# Designing a nanobody against a PTS subunit IIA

The target is subunit IIA of a lactose/cellobiose transporter from Bacillota, part of the bacterial phosphotransferase system (PTS) for sugar uptake.

Target sequence: MKGLENILMELVCYAGNAKSMALQAVMKAENKDMEAAKEKLQDAKGELHKAHTIQTDLMTKEIQGEPIEKSILLIHAQDHFMAANTVIELAERFLRLYENFKR

Starting nanobody (VHH): QLQLQESGPGLVKPSETLSLTCTVSGGSISKRGDFWGWIRQPPGKGLEWIGDIDHTGSTSYNPSLENRVTISVDTSKNQFSLKLSSVTAADTAVYYCARTHHDVYSTEPEEVRGQGTLVTVSS

This is the structural model for those sequences.
Amino acid sequence: MKGLENILMELVCYAGNAKSMALQAVMKAENKDMEAAKEKLQDAKGELHKAHTIQTDLMTKEIQGEPIEKSILLIHAQDHFMAANTVIELAERFLRLYENFKR
Amino acid sequence: QLQLQESGPGLVKPSETLSLTCTVSGGSISKRGDFWGWIRQPPGKGLEWIGDIDHTGSTSYNPSLENRVTISVDTSKNQFSLKLSSVTAADTAVYYCARTHHDVYSTEPEEVRGQGTLVTVSS
Repeated sequence: MKGLENILMELVCYAGNAKSMALQAVMKAENKDMEAAKEKLQDAKGELHKAHTIQTDLMTKEIQGEPIEKSILLIHAQDHFMAANTVIELAERFLRLYENFKR
Repeated sequence: QLQLQESGPGLVKPSETLSLTCTVSGGSISKRGDFWGWIRQPPGKGLEWIGDIDHTGSTSYNPSLENRVTISVDTSKNQFSLKLSSVTAADTAVYYCARTHHDVYSTEPEEVRGQGTLVTVSS
């Protein structure tokens, strides 16, 4: 059984990986490698999926009445999760722009 | 059309291992962007994510269950499975298998879920 600190560290790691991969996807699109860019963005979403399942589980348990300790680490994990979501959404738009290059 | 069908015993004795199989038809289990997972709903409670496995064999498990859960894939049969060890009455639930698909350009993932199977843990 994992303690909350370890769970939150995993969330931070998955979110950080997702963000890094999304930025790498944009870099591949900049270099005109659209197939690699799409694969990397899909991989980034897979990493975010892992973070999202942790986040959803924590929220569900709190809603059901299980207390969750409010801490700087919890806040830090939320910041990383939201940043990864935002970067992935923007990376989608950048890849769409590069894919529409033939205008 | 992708379809998922759960199978396995509906009754499991306390302390034994709950074992379920999900058979996938209308699509390949080895596709990038797909997560093959298990969800359960205990009586009178909300859905609880158990875990999933991706095309590389990488697993992610609910931290509350991870010591008791194993998810595996048999690509030759286009199936994936759940094993939940040391069950108690608290593990009585409707169990669903599901595929979550992360498309490159869609913000929200797409889910396909089986019809569910009731597993009762009882003497």

The site is mostly helical. It centres on the target stretch from K38 to D57, with contributions from the N-terminal region and from residues around R96. Numbering is sequential along each chain, without an antibody scheme.

All structures and binding effects described here are computed, not measured. Each trial makes one change to the parent sequence, meaning the best design so far, and is compared with it.

## 1. Y105E

Binder Y105, in CDR3, rests against target K38, L95, R96 and E99, and hydrogen-bonds to the last two. With glutamate here, the design ranks far worse. No reliable bound arrangement emerges. A short, charged side chain probably cannot replace the broad packing surface of the ring, and it may repel target E99.

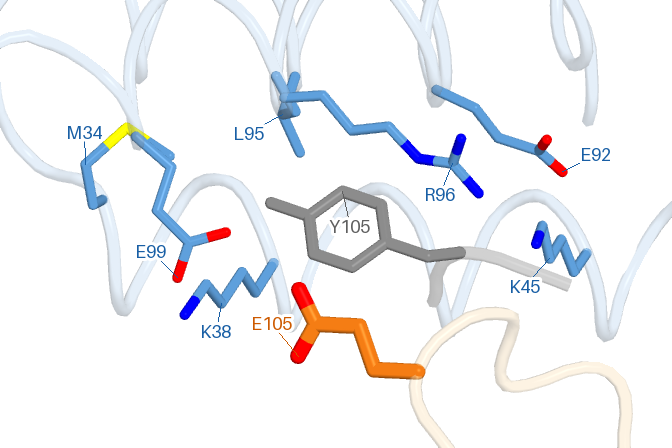
Y105E laid onto the parent's pose, with the old side chain gray, the new one orange, and target residues including K38, L95, R96 and E99 blue. These views use one predicted model apiece and draw its polar contacts as dashes; some don't hold up in repeat predictions, and the text doesn't count them.

## 2. S60Y

In the binder's CDR2, S60 only grazes target Y14 and K50. Tyrosine leaves predicted affinity about the same, and the change is not kept. The ring does pack against target Y14, K50 and I54, but the cost of accommodating it may cancel the benefit.

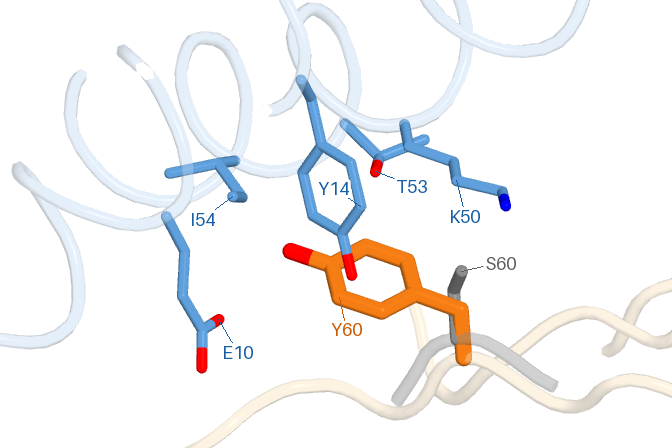
S60Y beside target Y14, K50, T53 and I54.

## 3. H102W

Binder H102, in CDR3, lies against target K45 and H49, hydrogen-bonding to H49 and, through its backbone, to Q42. Predicted binding is weaker with tryptophan. All these interactions persist, and binder S60 gains packing against target K50, so the contacts do not explain the loss.

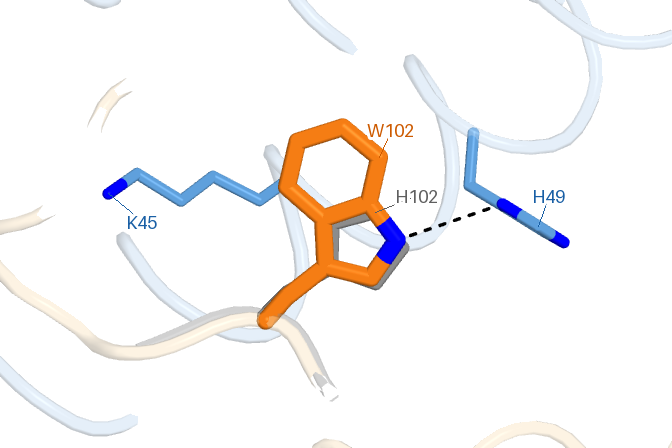
H102W with target K45 and H49.

## 4. R32H

R32, in the binder's CDR1, packs against target E39 and Q42 and forms salt bridges with E39 and D43. Histidine brings a predicted loss. It keeps the packing, but hydrogen bonds to D43 and the E39 backbone replace the salt bridges. The nanobody also shifts, losing F35's packing and H102's hydrogen bond with target H49, along with N62's bond to target D57. Histidine likely lacks the reach and positive charge that suit this acidic patch.

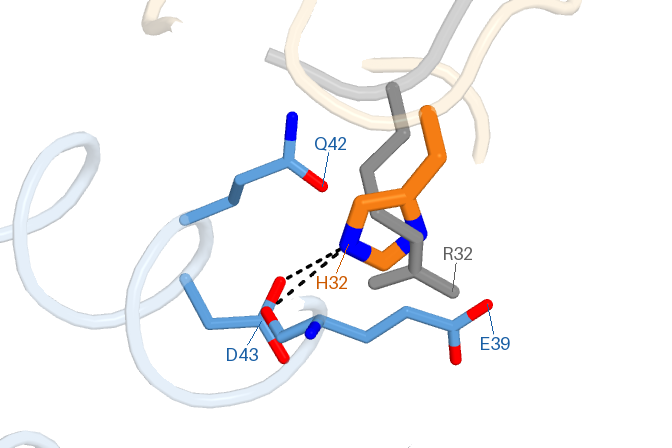
R32H near target E39, Q42 and D43.

## 5. R32N

The same binder arginine, paired with target E39 and D43, now becomes asparagine. Predicted affinity falls sharply, and the nanobody cannot be placed with confidence. A short, neutral amide makes no salt bridges, which plausibly removes an anchor.

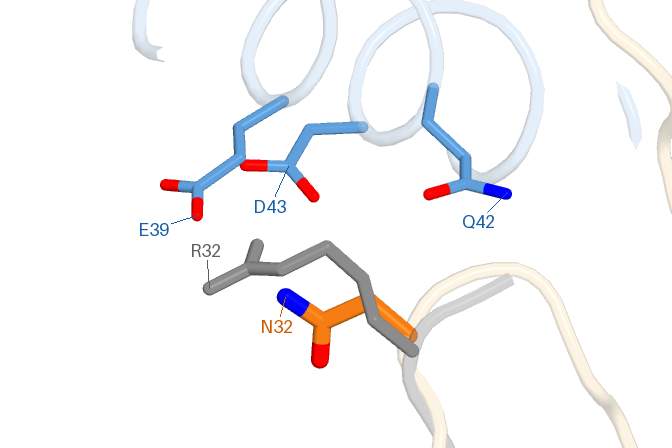
R32N overlaid on the parent's pose, with target E39, Q42 and D43.

## 6. D103E

Binder D103, in CDR3, hydrogen-bonds to target K45 through its backbone. Glutamate keeps the charge and adds one methylene group. The result is a large predicted loss, with no dependable model of the complex. Since either residue could make that backbone bond, aspartate may be needed to shape the loop.

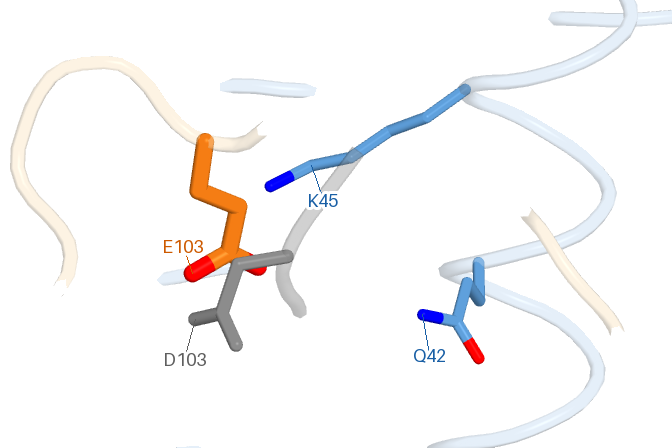
D103E overlaid on the parent's pose, with target Q42 and K45.

## 7. S60H

Histidine replaces binder S60, which brushes target Y14 and K50. The design ranks better and becomes the parent sequence. H60 packs against target Y14, K50 and I54 and hydrogen-bonds to T53 and the K50 backbone. Tyrosine reaches the same packing partners without a predicted gain, so histidine's smaller size or the placement of its polar atoms probably fits better.

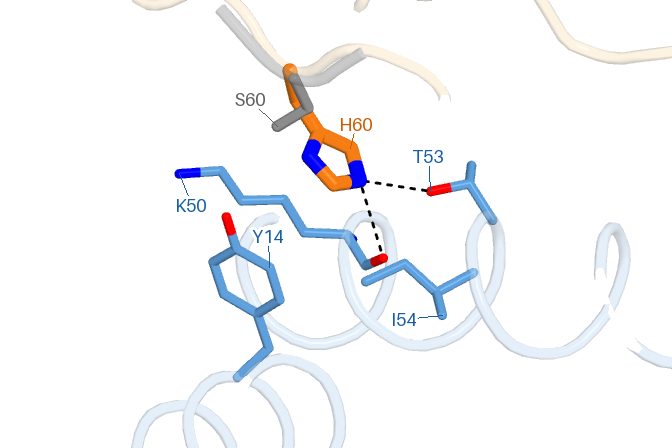
S60H among target Y14, K50, T53 and I54.

## 8. T100L

Binder T100, early in CDR3, sits against target H49. With leucine, predicted binding is far weaker. There is no trustworthy pose to inspect, but the larger side chain might crowd H49, which binder F35, D52 and H102 also contact.

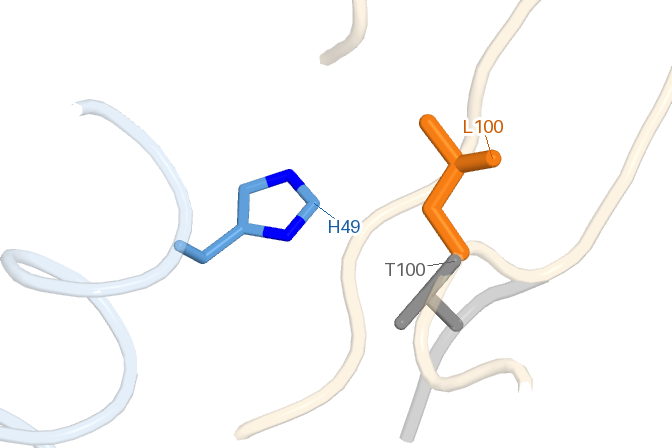
T100L overlaid on the parent's pose, with target H49.

## 9. D103W

Binder D103, with its backbone bond to target K45, is changed to tryptophan. This variant ranks far worse and yields no convincing placement on the target. Both a similar residue and a very different one now fare badly here, consistent with a structural role for aspartate.

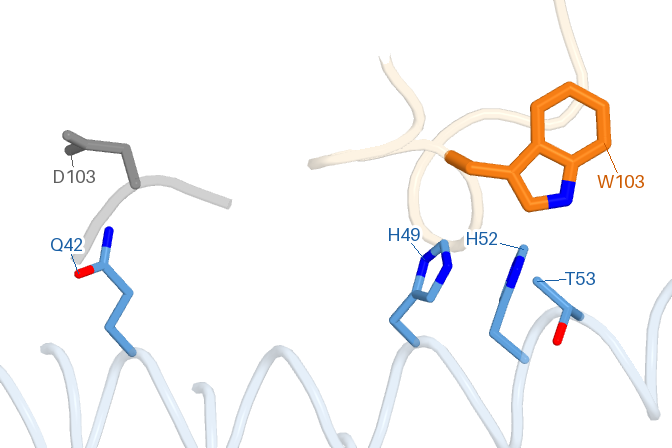
D103W overlaid on the parent's pose, with target Q42, H49, H52 and T53.

## 10. S58D

In the current parent sequence, CDR2 residue S58 makes only glancing contact with target K50. Aspartate leaves the ranking essentially unchanged, so serine stays. D58 forms a salt bridge with K50, but the attraction may only repay the cost of stripping water from the two charges.

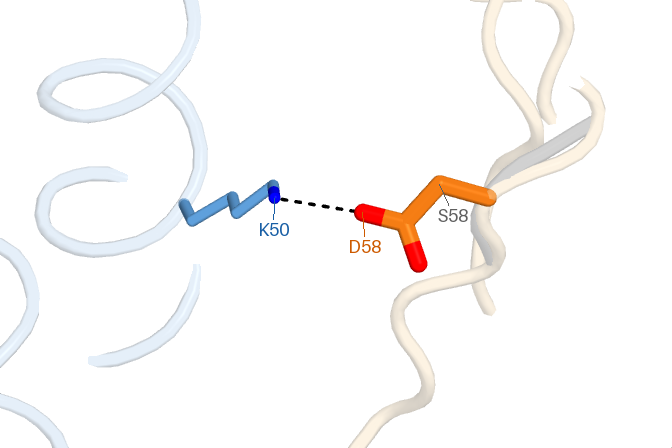
S58D next to target K50.

## 11. W36L

Binder W36, in CDR1, has no persistent contact with the target. Predicted affinity rises when it becomes leucine, and the change joins S60H in the parent sequence. L36 makes no steady contact either. Elsewhere, the backbone of binder R32 gains a hydrogen bond to target Q42, and binder F35 gains packing against target K50, while H60 loses both its hydrogen bonds. The benefit is probably indirect, perhaps through a repositioning of CDR1.

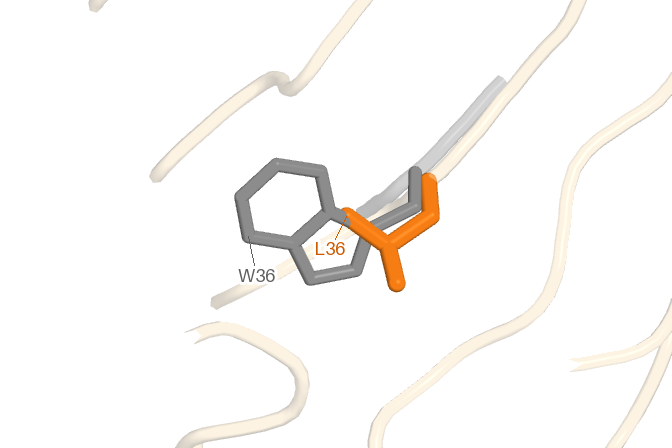
W36L, with no target residue close enough to be drawn.

## 12. R32N

Asparagine is tried again at binder R32, which now has a backbone bond to target Q42 as well as its salt bridges to E39 and D43. A large predicted loss follows. N32 retains the bond and packing with Q42 but loses both acidic partners, suggesting that Q42 cannot compensate for them.

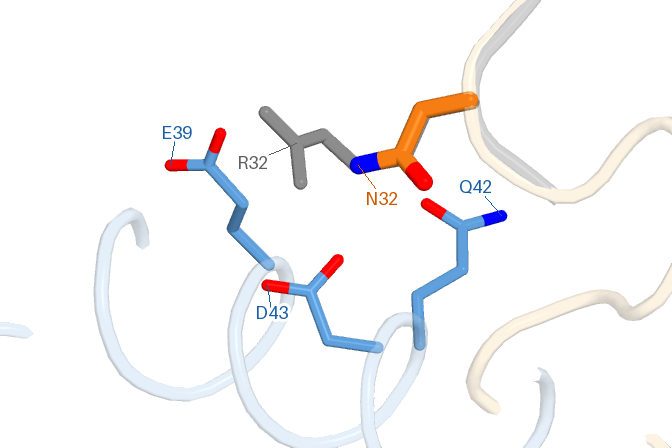
R32N with target E39, Q42 and D43.

## 13. R32E

Glutamate reverses the charge of binder R32, the partner of target E39 and D43. Predicted binding is far weaker. E32 lies near both carboxylates and likely repels them. Binder F35, T100 and H102 also lose packing against target K50, H49 and K45, respectively.

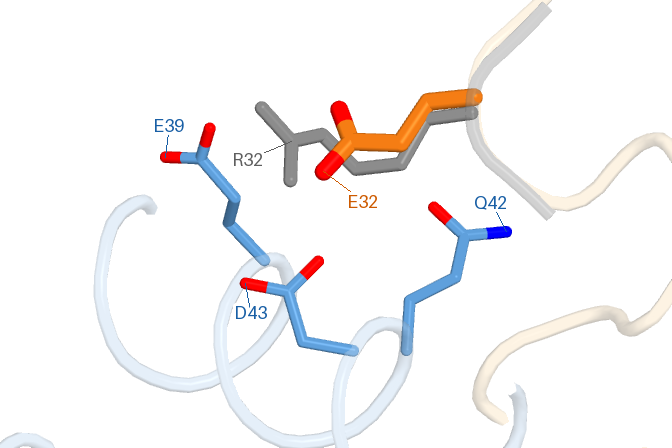
R32E beside target E39, Q42 and D43.

## 14. H60A

Binder H60 nestles against target Y14, K50, T53 and I54. Trimmed to alanine, it gives a design that ranks worse. A60 has no lasting target contact, and a new salt bridge between binder D54 and target K50 does not make up the difference. Because H60's hydrogen bonds are already absent in this parent sequence, its packing appears valuable in itself.

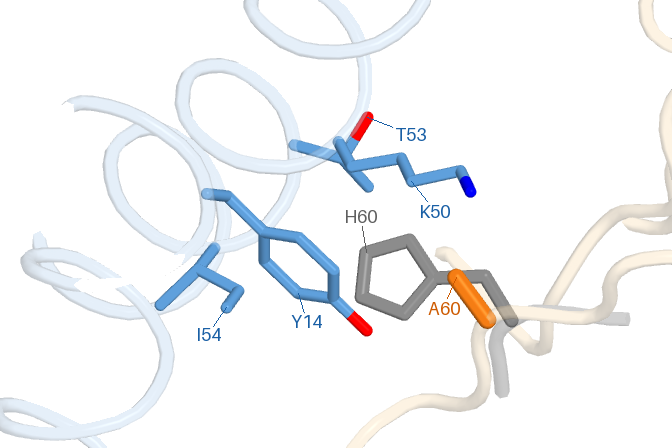
H60A with target Y14, K50, T53 and I54.

## 15. V104Y

V104, in the binder's CDR3, touches target K38 and Q42, and its backbone hydrogen-bonds to K45. Predicted affinity holds roughly steady with tyrosine, which is not carried forward. Y104 keeps the K38 and K45 contacts but loses Q42. Neighbouring Y105 gains a hydrogen bond to the target R96 backbone and loses packing against E99. These exchanges may simply balance.

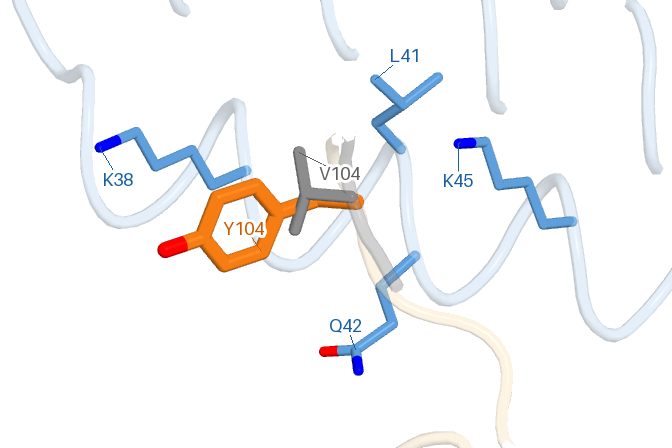
V104Y near target K38, L41, Q42 and K45.

## 16. F35L

Binder F35, in CDR1, covers target G46, H49 and K50. With leucine, predicted affinity falls steeply. L35 reaches only H49, which loses its hydrogen bonds with binder D52 and H102 and its packing with T100. New links form from binder D54 to target K50 and from H60 to target Y14, while binder E66 approaches the like-charged target E10. The phenyl ring probably fills the space over the glycine and supports the surrounding contacts.

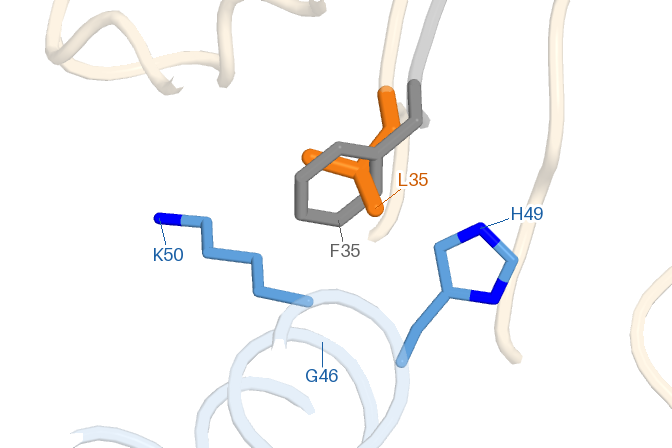
F35L against target G46, H49 and K50.

## 17. D52H

Binder D52, in CDR2, hydrogen-bonds to target H49. The histidine variant ranks worse. It loses that bond and merely skims target H49, K50 and T53. The compact carboxylate seems better placed to accept a hydrogen bond from H49.

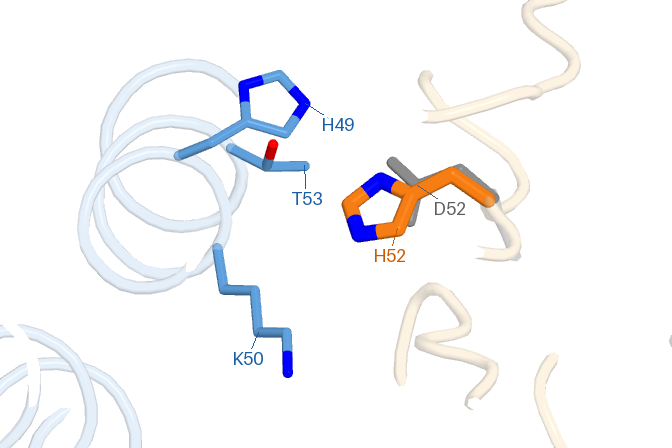
D52H with target H49, K50 and T53.

## The final design

The best design overall carries S60H and W36L. It ranks far better than the starting nanobody, and its interface is predicted with moderate confidence.

Final sequence: QLQLQESGPGLVKPSETLSLTCTVSGGSISKRGDFLGWIRQPPGKGLEWIGDIDHTGSTHYNPSLENRVTISVDTSKNQFSLKLSSVTAADTAVYYCARTHHDVYSTEPEEVRGQGTLVTVSS

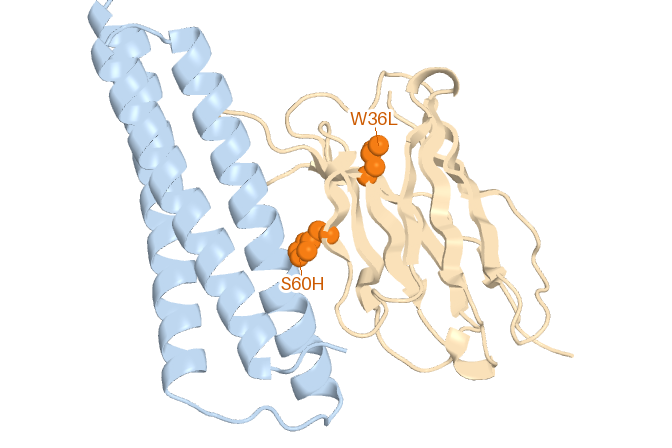
The final complex, with the target pale blue, the binder pale orange and the side chains changed by W36L and S60H as orange spheres.

## What this target wants from a binder

At the centre of the site, the predictions favor a close fit around target H49: an aromatic ring at binder F35, a hydrogen-bond acceptor at D52, a small side chain at T100 and histidine at 102. They also favor the long, positive R32 opposite target E39 and D43, and the aromatic Y105 against target K38, L95, R96 and E99. The CDR3 backbone bonds to target K45, with aspartate preferred at binder position 103.

The predicted gains come from a compact, polar ring at binder position 60 and from leucine at 36, which makes no steady target contact. Positions 58 and 104 tolerate the changes tried, without benefit.

The predictions argue against removing or reversing the charge at binder position 32, giving up the rings at 35, 60 or 105, and enlarging 52, 100, 102 or 103. Even a change as conservative as D103E can carry a large predicted cost.